# Minibinder mutations against a Hymenobacter DUF4177 domain-containing protein

The target was a DUF4177 domain-containing protein from Hymenobacter.

Target sequence: MKKFFVLAAVTLAATGSWAFYPKAAESTAYMMVIGNFTLNSFSADANVTTLLPNGQQSEQVVDVKIRSAEKITIGFVEVQKAALAKANDLAKSGWRIVSASPSTFTKTGTTYVNQTVYLLEKR

Starting binder sequence: NEIKEIKKKIDKILDEMDENYDELEKILNGGGDSPESKAKIQEIEKRLDNLTAQLAKELKKFQEAMESQ

None of these binders was made or assayed; all structures and binding effects are predictions.

## 1. L55E + L59Y

The starting design was the first template, and the predicted effect of L55E + L59Y on it was strongly negative. Both leucines lay in the binder's second helix, Leu55 against target Leu39 and Leu59 among target Phe37, Phe76 and Phe105. The variant could not be placed reliably, so its contacts were unknown. A charged glutamate and a larger, more polar tyrosine probably suited this hydrophobic surface poorly, though their effects could not be separated. Neither was kept.

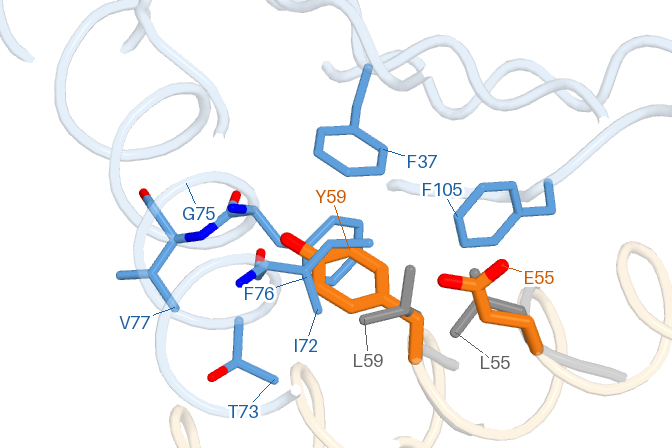
L55E + L59Y overlaid on the template's pose near target Phe37, Ile72, Phe76 and Phe105, with old side chains in gray, new ones in orange and target residues in blue. These views use one predicted model apiece and draw its polar contacts as dashes; the text counts only contacts that most of the models share.

## 2. F62I

F62I made the design less likely to bind, by the model. Binder Phe62, in the second helix, had rested on Thr73, Phe76 and Val77 of the target's helix, whereas isoleucine reached only Thr73. Among other shifts, binder Asp49 exchanged a salt bridge to target Lys107 for a hydrogen bond to target Ser41. The rigid, beta-branched shape of isoleucine may have fitted this site poorly. The template kept Phe62.

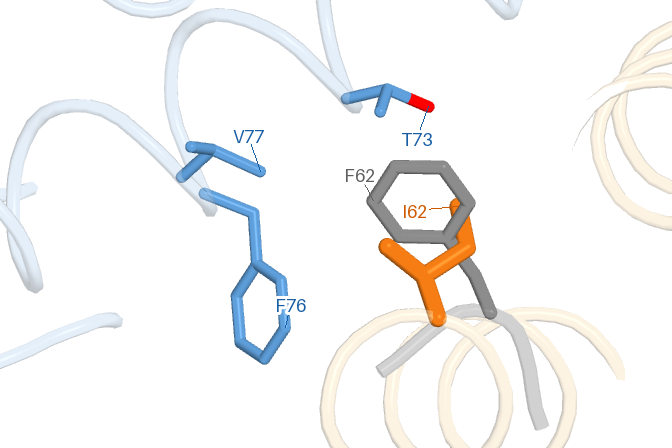
F62I beside target Thr73, Phe76 and Val77.

## 3. L14V + F62L

L14V + F62L was predicted to strengthen binding, and the variant became the template. In the binder's first helix, Leu14 had touched target Ser68, while Val14 lay against target Arg67 and Ala69. Binder Met17 now reached target Ile66, and binder Asp18 formed a salt bridge with target Arg67. Binder Lys7 moved from target Ala69 and Glu70 to Thr73, and binder Asp11 lost its hydrogen bond to the target's Ala69 backbone.

Binder Leu62 only grazed the surface that phenylalanine had covered, so close packing there appeared dispensable in this variant. A better fit along the target's Ile66–Ser68 loop may have explained the gain, but neither mutation was tried alone.

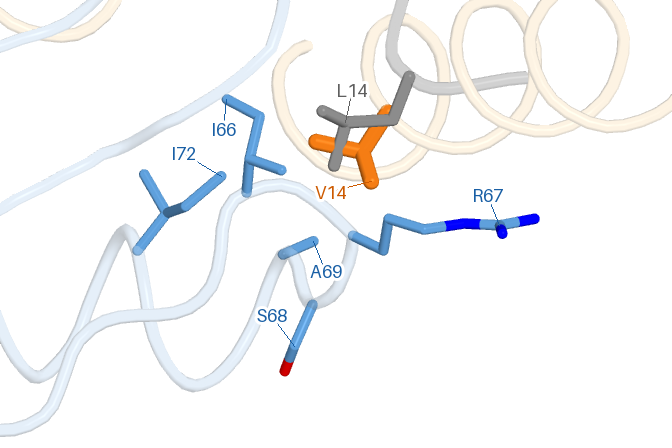
L14V with target Ile66, Arg67, Ser68, Ala69 and Ile72.

## 4. D11Y

With D11Y, predicted binding stayed about the same. Binder Asp11, in the first helix, had made only marginal contact with target Ala69, and tyrosine lay over both Ala69 and Glu70. Binder Ile10 also replaced binder Lys7 against target Thr73. Covering more of this end of the target's helix apparently offered little, and the mutation was dropped.

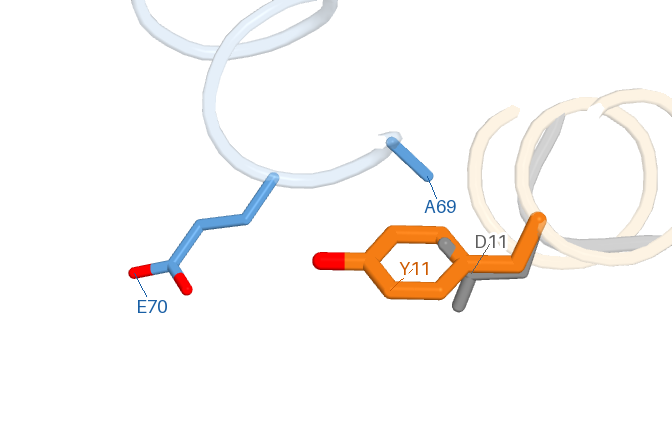
D11Y next to target Ala69 and Glu70.

## 5. L48Y + L59I

The L48Y + L59I variant was far less likely to bind, by the model. In the template's second helix, Leu48 had leaned on target Phe42 and hydrogen-bonded through its backbone to target Ser41. Binder Leu59 had nestled among target Phe37, Ile72, Phe76 and Phe105. No dependable bound structure emerged for the variant. Tyrosine may have crowded the target's loop, or isoleucine may have had the wrong shape for the aromatic cluster despite being hydrophobic. Both leucines were retained.

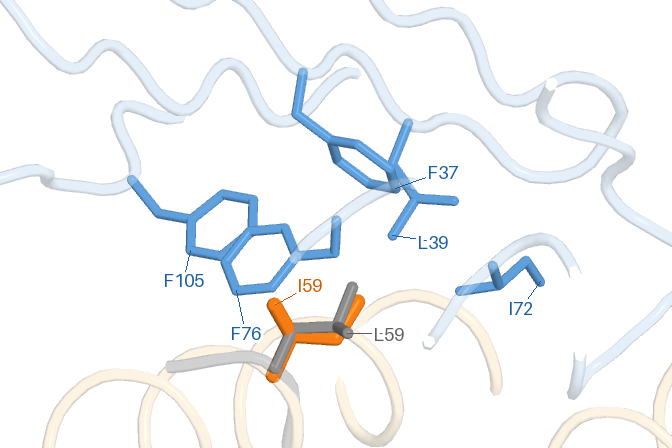
L59I overlaid on the template's pose among target Phe37, Leu39, Ile72, Phe76 and Phe105.

## 6. D18N

D18N had a positive predicted effect and was carried into the template. Binder Asp18, in the first helix, had paired with the charge of target Arg67. Asparagine instead lay against that arginine and hydrogen-bonded to its backbone, while binder Tyr21 gained contact with target Ile66.

Asparagine is close to aspartate in size, but its amide can donate hydrogen bonds as well as accept them. Holding the loop's main chain may have positioned it better than a salt bridge to a long, flexible side chain had.

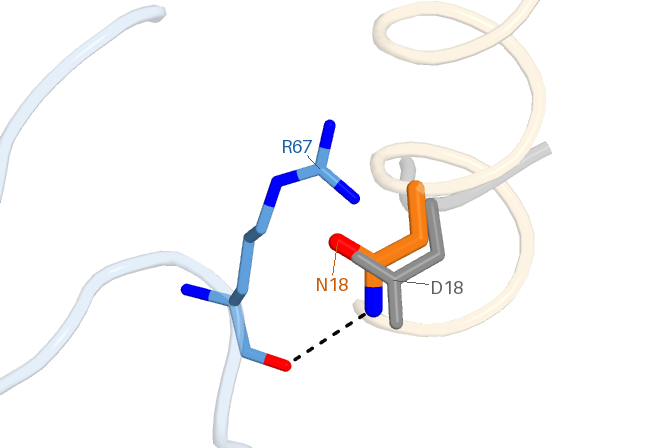
D18N beside target Arg67.

## 7. E25D + K60Q

The predicted effect of E25D + K60Q was neutral. Shortening binder Glu25, in the first helix, removed its salt bridge with target Arg67. In the second helix, binder Lys60 had only brushed target Phe105, whereas glutamine hydrogen-bonded to that residue's backbone and met target Thr104. Binder Gln63 added hydrogen bonds to target Asn114 and the Ser103 backbone. Gains and losses may have cancelled, or each may have mattered little. The template was unchanged.

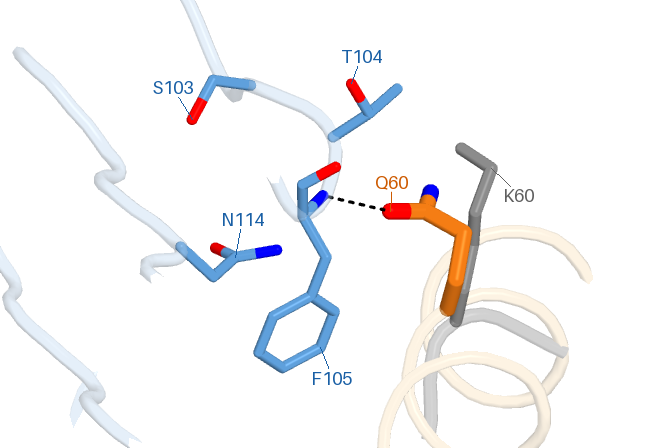
K60Q with target Ser103, Thr104, Phe105 and Asn114.

## 8. G30A

G30A left the design about as likely to bind, by the model. Neither glycine nor alanine made lasting contact with the target from this position at the end of the binder's first helix. Alanine generally favors helices more than glycine does, but no benefit showed here, and Gly30 stayed.

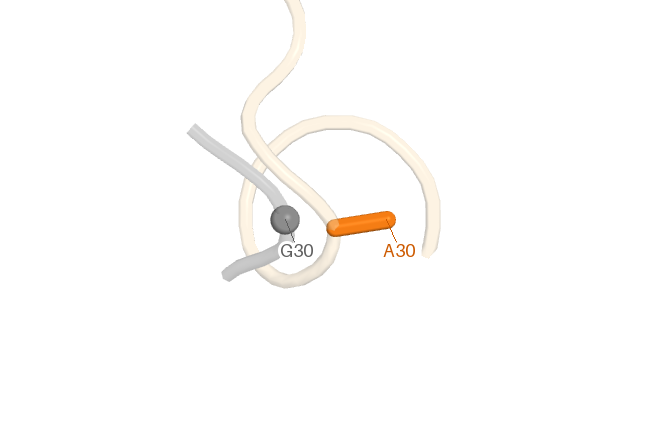
G30A, with no target residue near enough to be drawn.

## 9. K12R + S68A

K12R + S68A was predicted neither to strengthen nor to weaken binding appreciably. Binder Lys12, in the first helix, and binder Ser68, at the end of the second, had no stable partners on the target, and their replacements found none. Binder Ile10 lost contact with target Ala69 at no evident cost, as it had in the previous trial. The pair was not adopted.

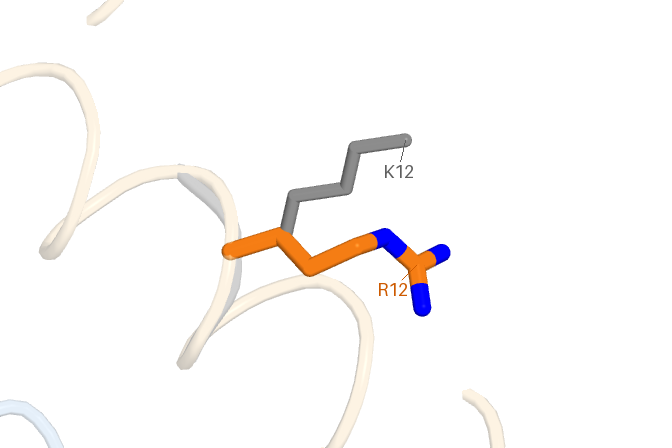
K12R, with no target residue within drawing range.

## 10. E19V + K60Q

Combining E19V + K60Q made little difference to predicted binding. Position 19, in the binder's first helix, did not engage the target as either glutamate or valine. Binder Gln60 again met target Thr104 and the Phe105 backbone, and binder Gln63 again bonded to target Asn114 and the Ser103 backbone. These additions brought no advantage even with binder Glu25 intact, and the template stood.

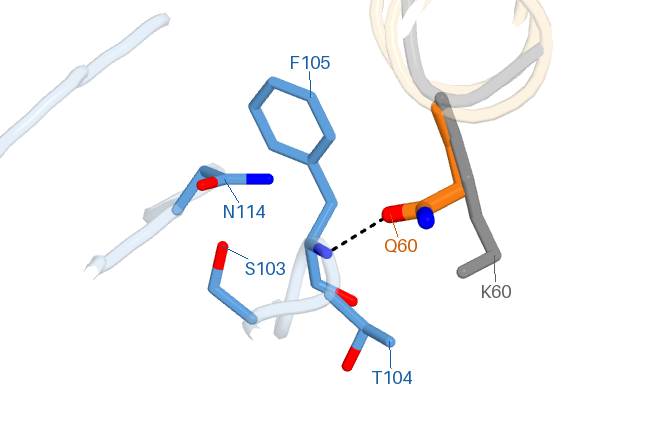
K60Q near target Ser103, Thr104, Phe105 and Asn114.

## 11. D11V

For D11V, the predicted effect was negligible. Binder Val11 settled against target Ala69, which aspartate had scarcely reached. A small hydrophobic side chain thus fared like the large aromatic one in trial 4, suggesting a tolerant position at the edge of the interface. The template kept Asp11.

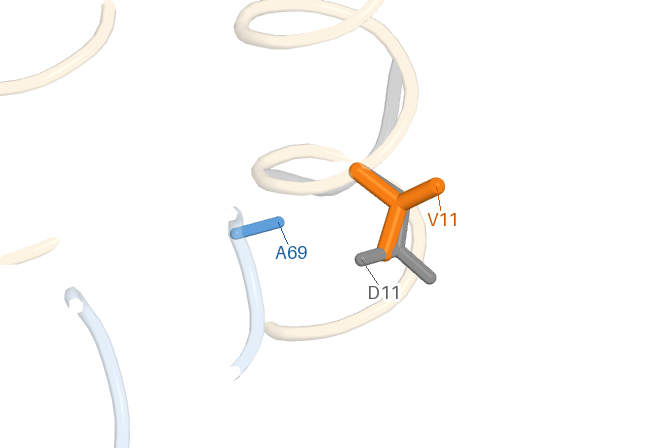
D11V next to target Ala69.

## 12. L55W

L55W was predicted to weaken binding severely. Binder Leu55 had fitted against Leu39 on a target strand and Ile72 on the target's helix. With tryptophan, the model found no convincing placement for the binder. Because this mutation came alone, the loss could be assigned to position 55, where the bulky indole ring probably exceeded the available space. It was discarded.

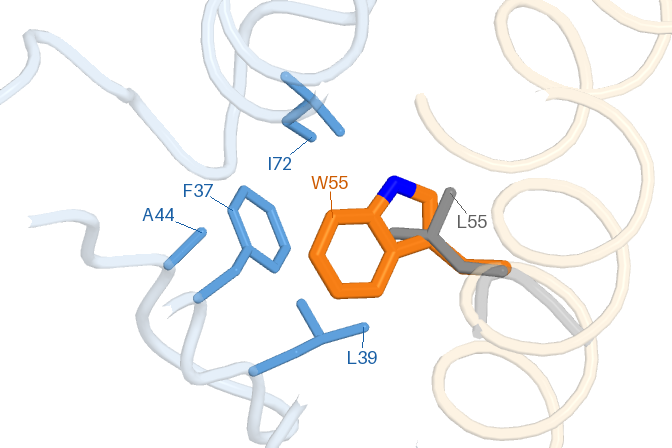
L55W overlaid on the template's pose near target Phe37, Leu39, Ala44 and Ile72.

## 13. L24I + E45K

By the model, L24I + E45K was about as likely to bind as the template. In the binder's first helix, Ile24 preserved the contact that leucine had made with target Phe42. In the second, Lys45 reached the same ring, where glutamate had lacked a steady partner. Lysine's long carbon chain can lie against an aromatic ring, but the added contact appeared to be worth little. Neither mutation was carried forward.

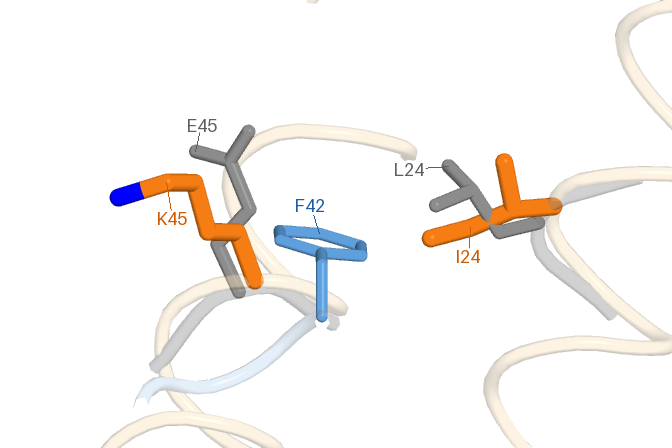
L24I + E45K around target Phe42.

## 14. N18M + E25Q

The predicted effect of N18M + E25Q was negative. Binder Met18 still touched target Arg67 but lacked asparagine's hydrogen bond to its backbone, and the neutral binder Gln25 gave up the salt bridge to it. Binder Asp22 lost its own salt bridge to that arginine, and binder Tyr21 came away from target Ile66.

The polar network around this target loop seemed to have loosened. Losing the binder's Glu25 bridge had been tolerated in trial 7, which pointed toward position 18 or the combined losses without isolating either. The template was retained.

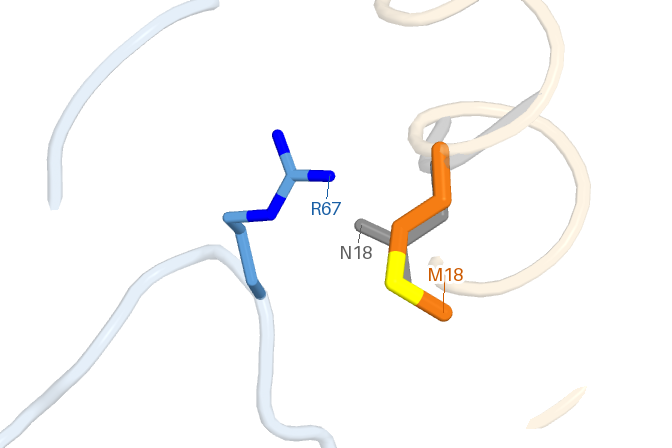
N18M beside target Arg67.

## 15. P35G + K60Q

Predicted binding was essentially unchanged by P35G + K60Q. Position 35, near the start of the binder's second helix, had no persistent target contact before or after. Binder Gln60 and Gln63 repeated their earlier interactions with the target, and this time Gln60 also hydrogen-bonded to target Thr104. The extra bond brought no visible benefit, and the pair was set aside.

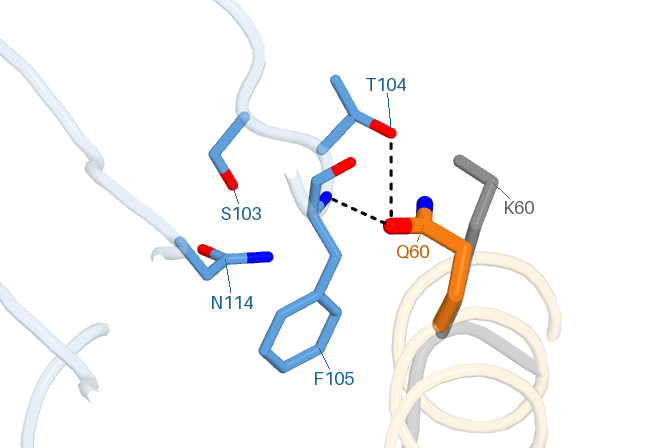
K60Q alongside target Ser103, Thr104, Phe105 and Asn114.

## 16. K60Q

On its own, K60Q had a neutral predicted effect. Binder Gln60 lay against target Thr104 and bonded to the Phe105 backbone, while binder Gln63 gained a hydrogen bond to target Asn114. This made it unlikely that the earlier partner mutations had masked a benefit. Exposed polar groups already bond to water, so exchanging water for a protein partner may have yielded little. The template kept Lys60.

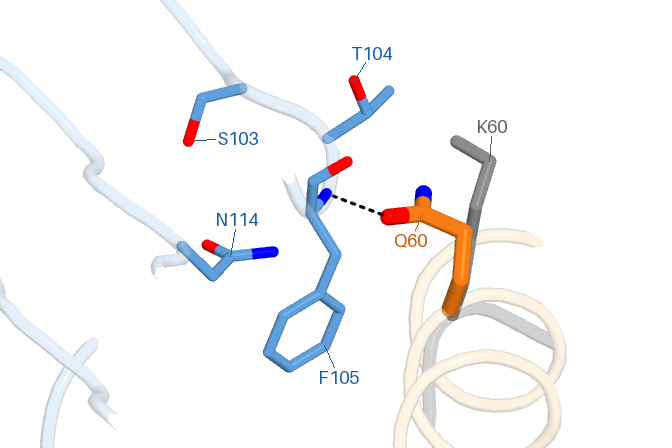
K60Q facing target Ser103, Thr104, Phe105 and Asn114.

## 17. G32P + K60Q

G32P + K60Q left the modelled likelihood of binding roughly where it had been. Position 32, in the loop joining the binder's helices, made no sustained target contact as glycine or as the more rigid proline. Binder Gln60 formed its usual contacts with target Thr104 and Phe105, and binder Gln63 traded a hydrogen bond to target Ser103 for one to Asn114. Neither mutation was kept.

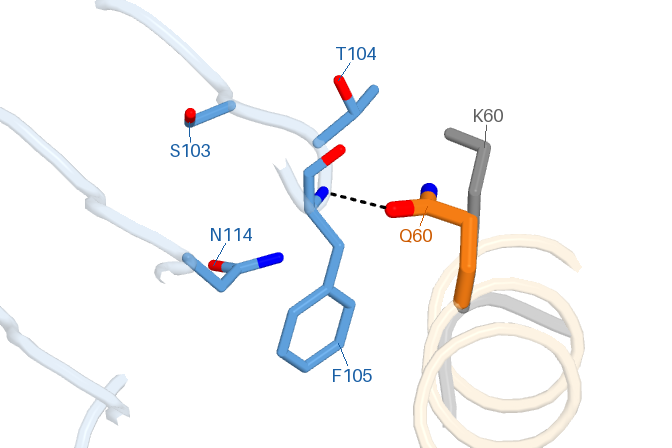
K60Q shown with target Ser103, Thr104, Phe105 and Asn114.

## The final design and what the predictions favored

The best design was the template from trial 6, which carried L14V + D18N + F62L. It was predicted to bind better than the starting design, and its interface was modelled with confidence.

Final binder sequence: NEIKEIKKKIDKIVDEMNENYDELEKILNGGGDSPESKAKIQEIEKRLDNLTAQLAKELKKLQEAMESQ

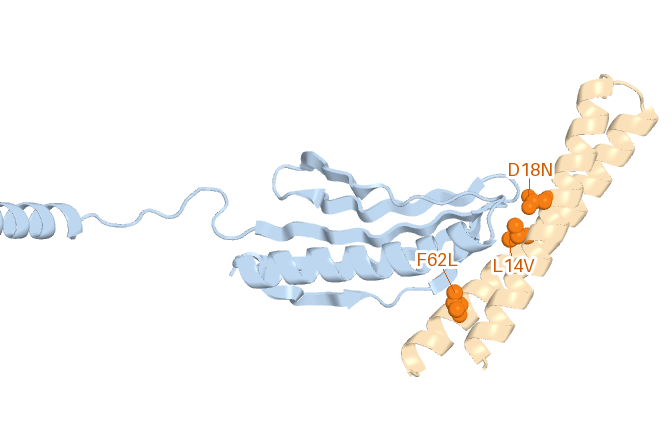
The final complex, with the target in pale blue, the binder in pale orange and the side chains changed by L14V + D18N + F62L as orange spheres.

The predictions favored leucines at binder positions 55 and 59, against the hydrophobic surface formed by target Phe37, Leu39, Ile72, Phe76 and Phe105. Binder Tyr21, Leu24 and Leu48 supplied aromatic and aliphatic packing around target Phe42, and binder Asp49 and Thr52 hydrogen-bonded to target Ser41. Binder Ala56 lay against target Phe105 and Tyr112, and binder Gln63 bonded to target Gln80 and Ser103. Most of these supporting positions were never varied, so their ideal side chains remained unknown.

At the target's Arg67 loop, the predictions favored asparagine at binder position 18 for its hydrogen bond to the backbone, in a design where the acidic binder residues Asp22 and Glu25 met the arginine's charge. Binder Val14 and Leu62 were favored as a pair.

The changes to avoid, by the model, were chiefly those to the second helix's interface leucines: tryptophan at 55, and the pairs that altered charge, bulk or branching at 48, 55 and 59. Isoleucine at binder position 62 and the joint replacement of binder Asn18 and Glu25 were also disfavored. Extra contacts from binder positions 11, 45 and 60, like mutations away from the interface, left predicted binding about the same.